The target is an SCP domain-containing protein from the hookworm Necator americanus.

Target sequence: MYQWAPFFLMLAFCRLGNFQEAPSCPENDQFTLNSTIRKQLYDRISKLSKPLKYDCGLESMGGLALNDPNKNMESLKPKKVLTYYVFGQSGANLERAIRLFVGKYRNEIKKLEKEEHFGCNYINANDKHQFICVFE

The starting binder, a 65-residue minibinder: SKEVLKMINKTAEELVKIADFVMEQIDEQKAKEGTEGADPELLKALLELLNAIFSVLEVLYPALD

Computed backbone of the complex, before any changes:
């Protein structure tokens, strides 16, 4: 009797849900994204580009850029950077905003060939849901 | 049905361009709030238009999946 058989069956079922391997990032890093928001962005983007792996460093870099008062993206070059905003109050319609952000870049994400890693961030400020994803 | 999916994808791309332009106009109106250049009725119409565009996109995106 194989003592790992139940373990492999559990992994197979998790893959059928297409939501396994949601990444976690250290809570003590600057600009750590809320884990629920990270999971939603990860699930939608990894569905469009399966080889991409999540990178907490890129998440932090995106957070720094989003939180810059001038939204300075020059330090992220030459990395691929996607940004978007959707008008909306804090807490309301966030899942809608995530769908709209990923939808806007659906074709661009599916065409990524050189990038192996990505990380995303989010803020709600000035009545806008604001998103960034950085790919390398 | 590849031709239908291509048409839906193209329509979504054009709607996103329009939404981006509308959001730029909303940002301009918000920056003018409290001044003589502000047009509150235009701002209201732009917000309504943007919501309508996003509502259509939420129908189109699942069809591409």
């Amino acid at each position: 009797m194989y003592q790992w058989a139940p373990f492999f069956l559990m992994l197979a079922f998790c893959r059928l849900g297409n939501f396994q391997e949601a990444p976690s990032c250290p809570e003590n890093d600057q600009f750590t994204l809320n884990s629920t928001i990270r999971k939603q962005l990860y699930d939608r983007i990894s569905k469009l580009s399966k080889p991409l792996k999540y990178d907490c460093g890129l998440e932090s870099m995106g957070g720094l850029a989003l939180n810059d008062p001038n939204k300075n993206m020059e330090s992220l070059k030459p990395k691929k950077v996607l940004t978007y905003y959707v008008f909306g109050q804090s807490g309301a319609n966030l899942e809608r905003a995530i769908r709209l952000f990923v939808g806007k870049y659906r074709n661009e994400i599916k065409k990524l060939e050189k990038e192996e890693h990505f990380g995303c961030n989010y803020i709600n400020a000035n009545d806008k849901h604001q998103f960034i994803c950085v790919f390398e | 049905s590849k031709e239908v999916l291509k048409m839906i994808n193209k329509t979504a791309e054009e709607l996103v361009k329009i939404a981006d332009f509308v959001m730029e106009q909303i940002d301009e109106q918000k920056a003018k709030e409290g001044t003589e250049g502000a047009d509150p009725e235009l701002l209201k119409a732009l917000l309504e238009l943007l919501n309508a565009i996003f509502s259509v996109l939420e129908v189109l995106y699942p069809a591409l999946d």

The binder lays two helices across a site built from target strands (Tyr84 to Phe87, plus Lys128) and a helical stretch running from Arg96 to Asn107. All structures and binding outcomes here come from prediction, and none has been measured. Each variant is compared with the best design so far, called the parent.

## Leucine at 54

What does F54L do to a spot in the binder's second helix where Phe54 rests on target Val86 and Leu100? Computed binding goes down. Leucine keeps Leu100 but loses Val86, probably because it is too small to span both.

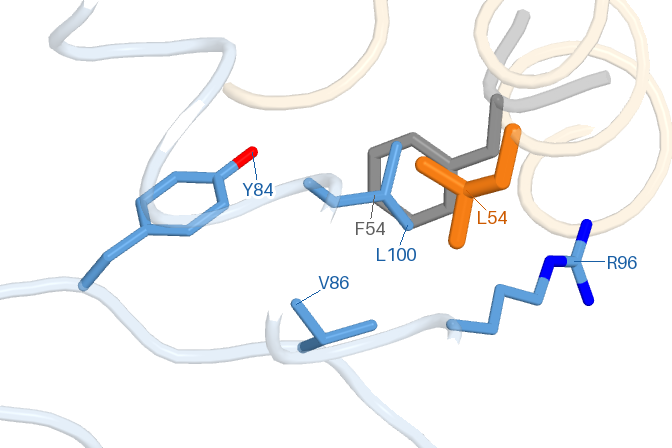
F54L beside target Val86 and Leu100, with the old side chain gray, the new one orange and target residues blue. The close-ups each come from a single predicted structure, whose polar contacts are dashed; only those that persist from model to model count as bonds in the text.

## Phenylalanine at 47

Binder Leu47 has no consistent contact with the target, so does L47F matter? It is predicted to improve binding, and the variant becomes the parent. The ring lies against target Phe87, Gln89 and Ser90, apparently covering surface that leucine could not reach.

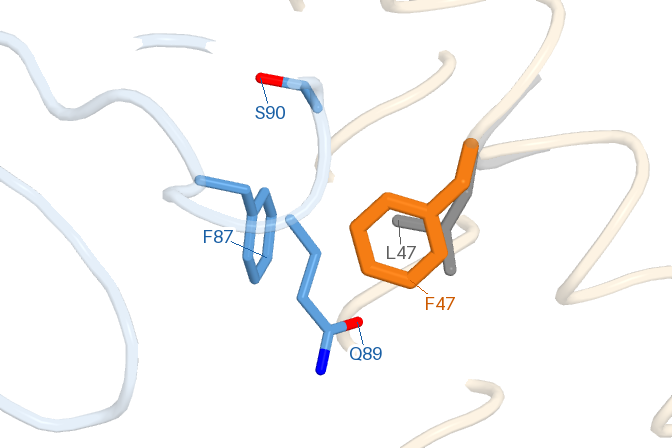
L47F with target Phe87, Gln89 and Ser90.

## Alanine at 20

In the binder's first helix, Asp20 hydrogen-bonds to target Tyr84 and forms a salt bridge with Lys104. How does D20A fare? It scores far below the parent, with no reliable placement on the target. Alanine can make neither interaction, which suggests the carboxylate anchors this helix.

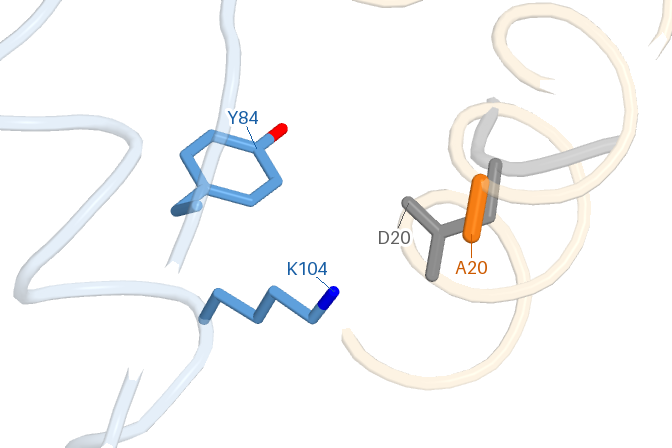
D20A with target Tyr84 and Lys104.

## Glutamine at 65

The binder's last residue, Asp65, pairs with target Arg106. What happens with D65Q, which is polar but neutral? Computed binding drops sharply, and the binder's position becomes uncertain. Losing the side chain's charge is the likely cause, though there are no dependable contacts to confirm it.

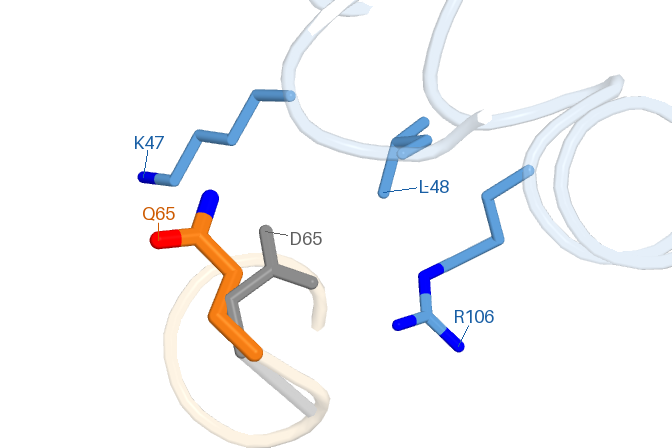
D65Q laid onto the parent's pose, with target Lys47, Leu48 and Arg106.

## Isoleucine at 54

In the current parent, Phe54 touches target Val86, Ser90 and Leu100. Where does F54I rank? Far lower. Isoleucine meets Arg96 and Leu100 but misses Val86 and Ser90, so a compact, branched side chain seems a poor substitute for the broad ring.

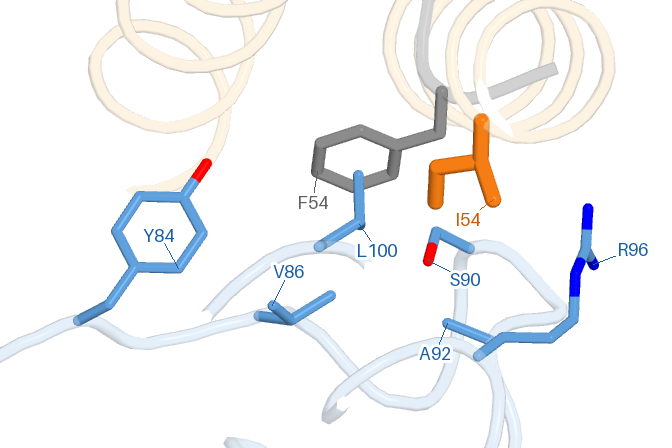
F54I with target Val86, Ser90, Arg96 and Leu100.

## Aspartate at 58

Binder Glu58 leans on target Arg96 and forms salt bridges with it and Arg99. What does shortening it with E58D do? Computed binding is essentially unchanged, and the parent stays. Aspartate keeps those interactions, while the backbone of binder Phe54 gains a hydrogen bond to Arg96. The arginines are probably flexible enough to meet either acid.

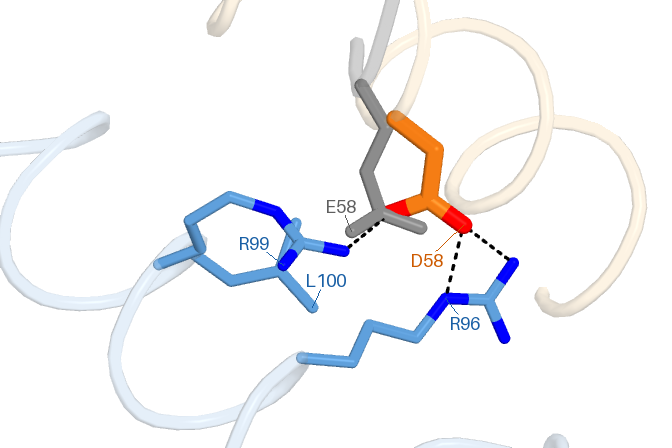
E58D with target Arg96, Arg99 and Leu100.

## Serine at 54

What if F54S puts a small polar group where the ring meets target Val86, Ser90 and Leu100? The change is predicted to impair binding severely. Serine touches only Leu100, and binder Leu50 and Asn51 lose contact with Ser90. Removing the ring seems to loosen its neighbors too.

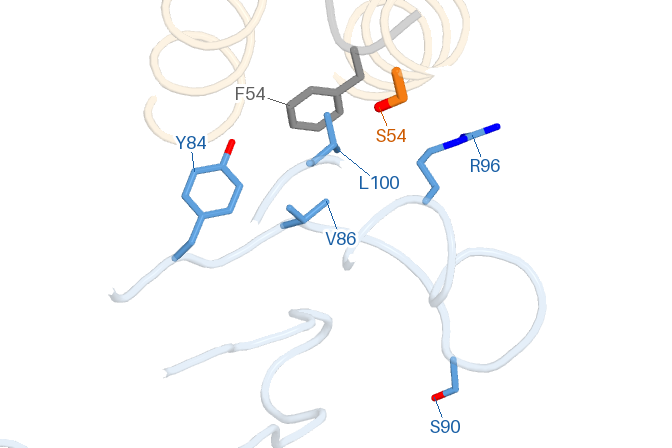
F54S with target Val86, Ser90 and Leu100.

## Isoleucine at 61

Binder Tyr61 sits against target Leu100 and Gly103 and hydrogen-bonds to the backbone of Lys104. How does Y61I compare? It ranks much lower. Isoleucine still touches Leu100 and Gly103 but cannot make the hydrogen bond. Farther away, binder Met23 and Asp27 lose their contacts with Tyr85, and Asn51 its bond to Arg96, so tyrosine may help seat the whole binder.

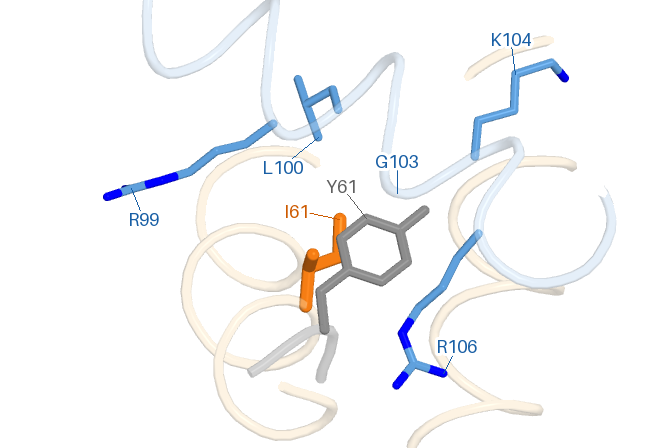
Y61I with target Leu100, Gly103 and Lys104.

## Isoleucine at 47

Binder Phe47 covers target Phe87, Gln89 and Ser90. What comes of F47I? Computed binding falls. Isoleucine only grazes Phe87 and Gln89, and binder Leu50 and Phe54 come away from Ser90. Like the original leucine, it appears to lack the ring's reach.

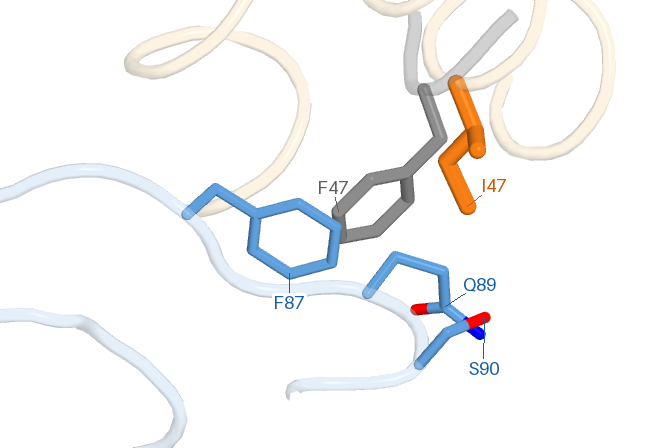
F47I with target Phe87, Gln89 and Ser90.

## Methionine at 54

How does a long, flexible side chain, introduced by F54M, handle the ring's place against target Val86, Ser90 and Leu100? The variant scores below the parent. Methionine touches Arg96 and Leu100 instead, and binder Leu50 and Asn51 lose Ser90. Every replacement tried here gives up Val86, suggesting that shape matters along with hydrophobicity.

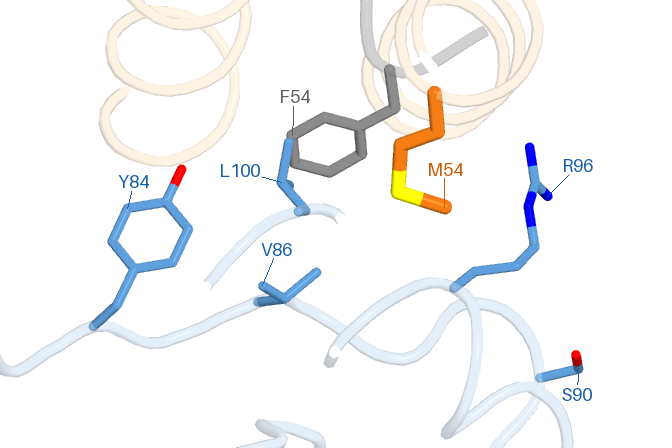
F54M with target Val86, Ser90, Arg96 and Leu100.

## Serine at 58

What is the effect of E58S on the binder acid that pairs with target Arg96 and Arg99? Computed binding goes down steeply. Serine scarcely reaches either arginine, and binder Asn51 loses its hydrogen bond to Arg96. Since aspartate is tolerated, negative charge probably matters more than exact length.

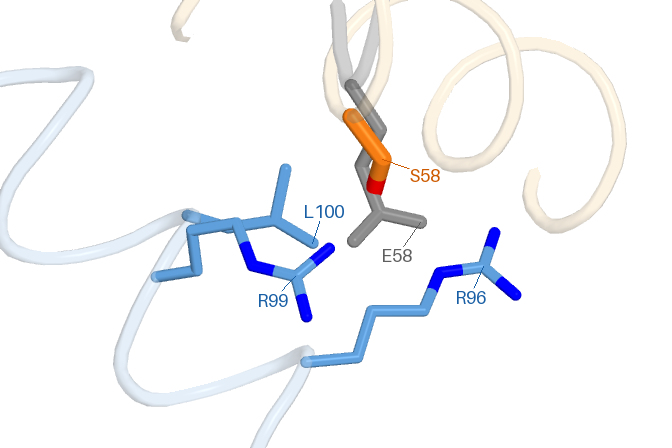
E58S with target Arg96, Arg99 and Leu100.

## Aspartate at 62

Pro62, late in the binder's second helix, makes no lasting target contact. What does P62D do? It ranks higher and is carried forward. Asp62 forms a salt bridge with target Arg99, and binder Tyr61 gains a hydrogen bond to the Gly103 backbone. The new polar contact may explain the gain, as may freeing the helix from proline.

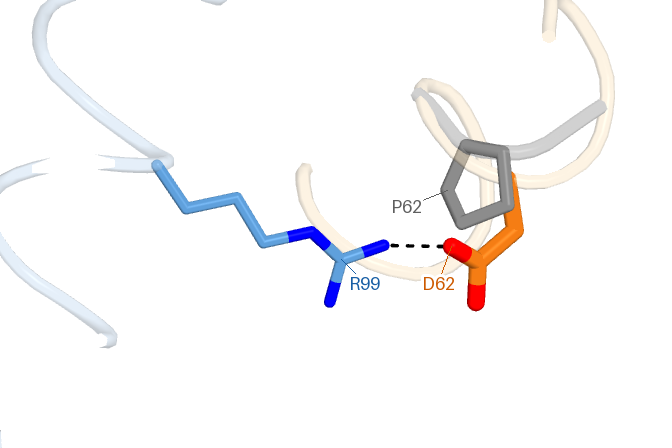
P62D with target Arg99.

## Isoleucine at 50

Binder Leu50 only brushes target Phe87 in this parent. Does L50I make a difference? The variant scores about level, so leucine stays. Isoleucine has no consistent target contact, and there was probably little to lose.

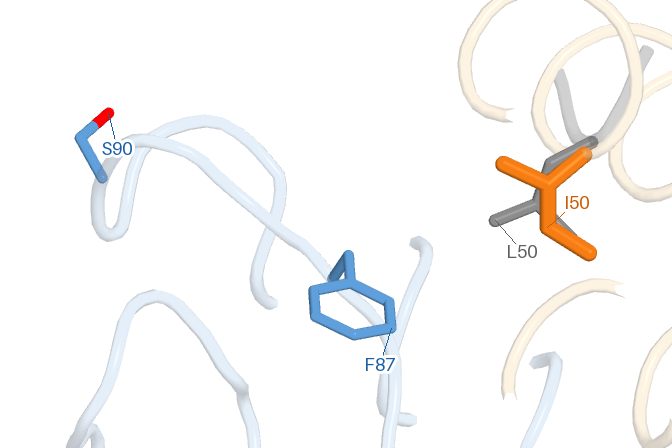
L50I with target Phe87 and Ser90.

## Glutamine at 23

Binder Met23 lies on target Tyr84, Tyr85 and Phe87. How does polar M23Q fare among these aromatics? Computed binding goes up, making this the new parent. Glutamine still rests on Tyr85 and Phe87 and also hydrogen-bonds to their backbone. Its amide likely satisfies exposed backbone groups on the strand, as methionine could not.

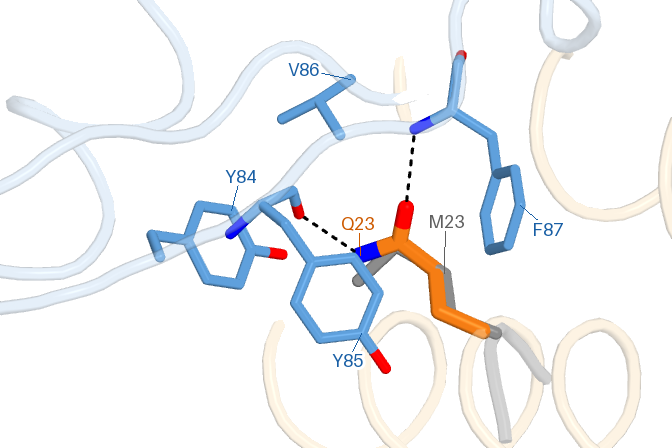
M23Q with target Tyr84, Tyr85, Val86 and Phe87.

## Isoleucine at 23

With binder Gln23 bonded to the backbone of target Tyr85 and Phe87, where does Q23I land? Far below the parent. Isoleucine contacts Tyr84, Tyr85 and Phe87, as methionine did, but the backbone bonds disappear, along with binder Asp20's bond to Tyr84. Nonpolar contact alone seems unable to replace the amide.

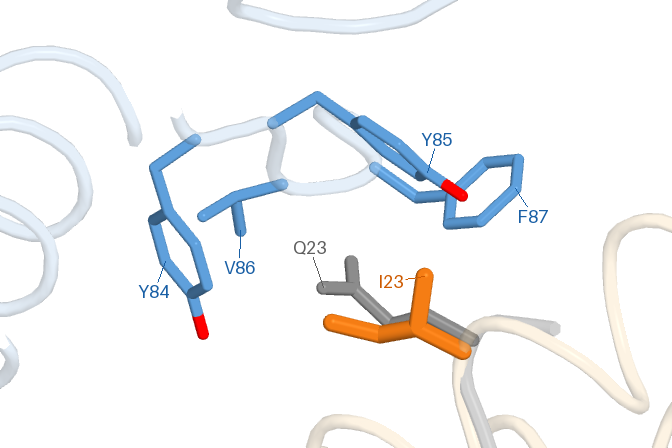
Q23I with target Tyr84, Tyr85, Val86 and Phe87.

## Tyrosine at 30

Binder Lys30 touches target Phe87, hydrogen-bonds to Gln89 and forms a salt bridge with Asp127. What follows from K30Y? Computed binding holds about steady, and lysine is kept. Tyrosine retains Phe87 and Gln89 but loses Asp127, while binder Tyr61 loses contact with Leu100. The salt bridge may contribute little, or the ring may make up for it.

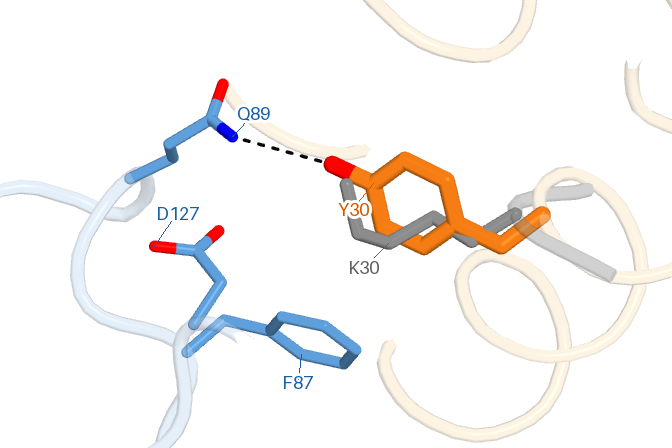
K30Y with target Phe87, Gln89 and Asp127.

## Phenylalanine at 24

Binder Glu24 makes only glancing contact with target Tyr85. Does E24F change the picture? It ranks about the same and is not adopted. The ring also just skims Tyr85, so this position probably lies too far out for its chemistry to count.

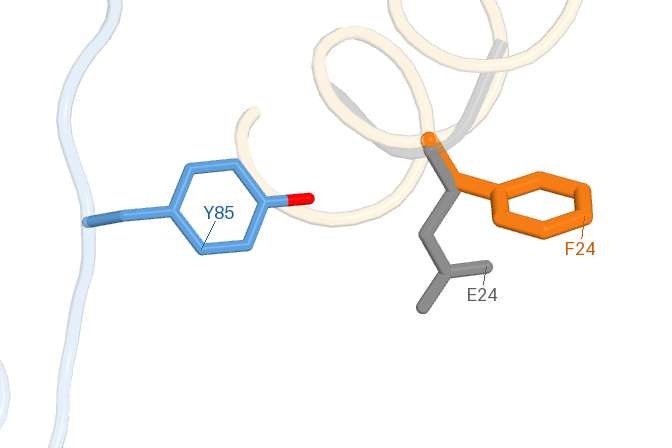
E24F with target Tyr85.

## Asparagine at 62

What happens when D62N takes the charge out of binder Asp62's salt bridge with target Arg99? Computed binding hardly moves, and the parent stands. Asparagine hydrogen-bonds to the same arginine. The earlier gain here therefore seems to come from a polar contact or from removing proline, more than from charge.

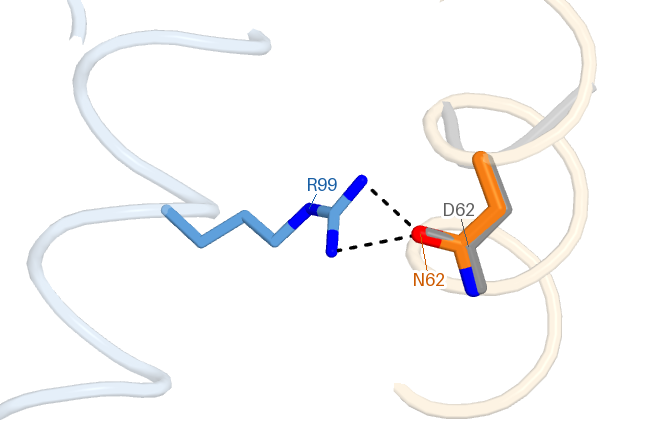
D62N with target Arg99.

## What this target wants

The best design carries M23Q+L47F+P62D. It ranks far higher than the start, and its interface is predicted with confidence.

Final sequence: SKEVLKMINKTAEELVKIADFVQEQIDEQKAKEGTEGADPELLKALFELLNAIFSVLEVLYDALD

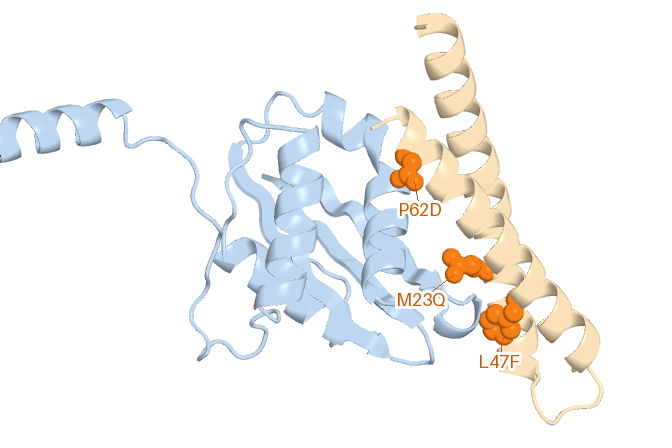
The final complex, with the target pale blue, the binder pale orange and side chains that differ from the start as orange spheres.

The predictions favor aromatic rings along the binder's second helix: Phe47 against target Phe87 and Gln89, Phe54 across Val86, Ser90 and Leu100, and Tyr61 over Leu100 and Gly103, where it also bonds to the backbone. Every nonaromatic residue tried at these positions ranks lower.

They also favor acids facing the target's basic residues: binder Asp20 for Lys104, glutamate or aspartate at 58 for Arg96 and Arg99, and Asp65 for Arg106. At binder position 62, aspartate and asparagine serve about equally. At 23, glutamine is preferred, likely because it bonds to the target strand's backbone. Binder positions 24, 30 and 50 each tolerate the one change tried.

For predicted binding, the things to avoid are replacing the rings with aliphatic or small side chains, neutralizing binder positions 20, 58 or 65, keeping proline at 62, and putting a purely hydrophobic residue at 23.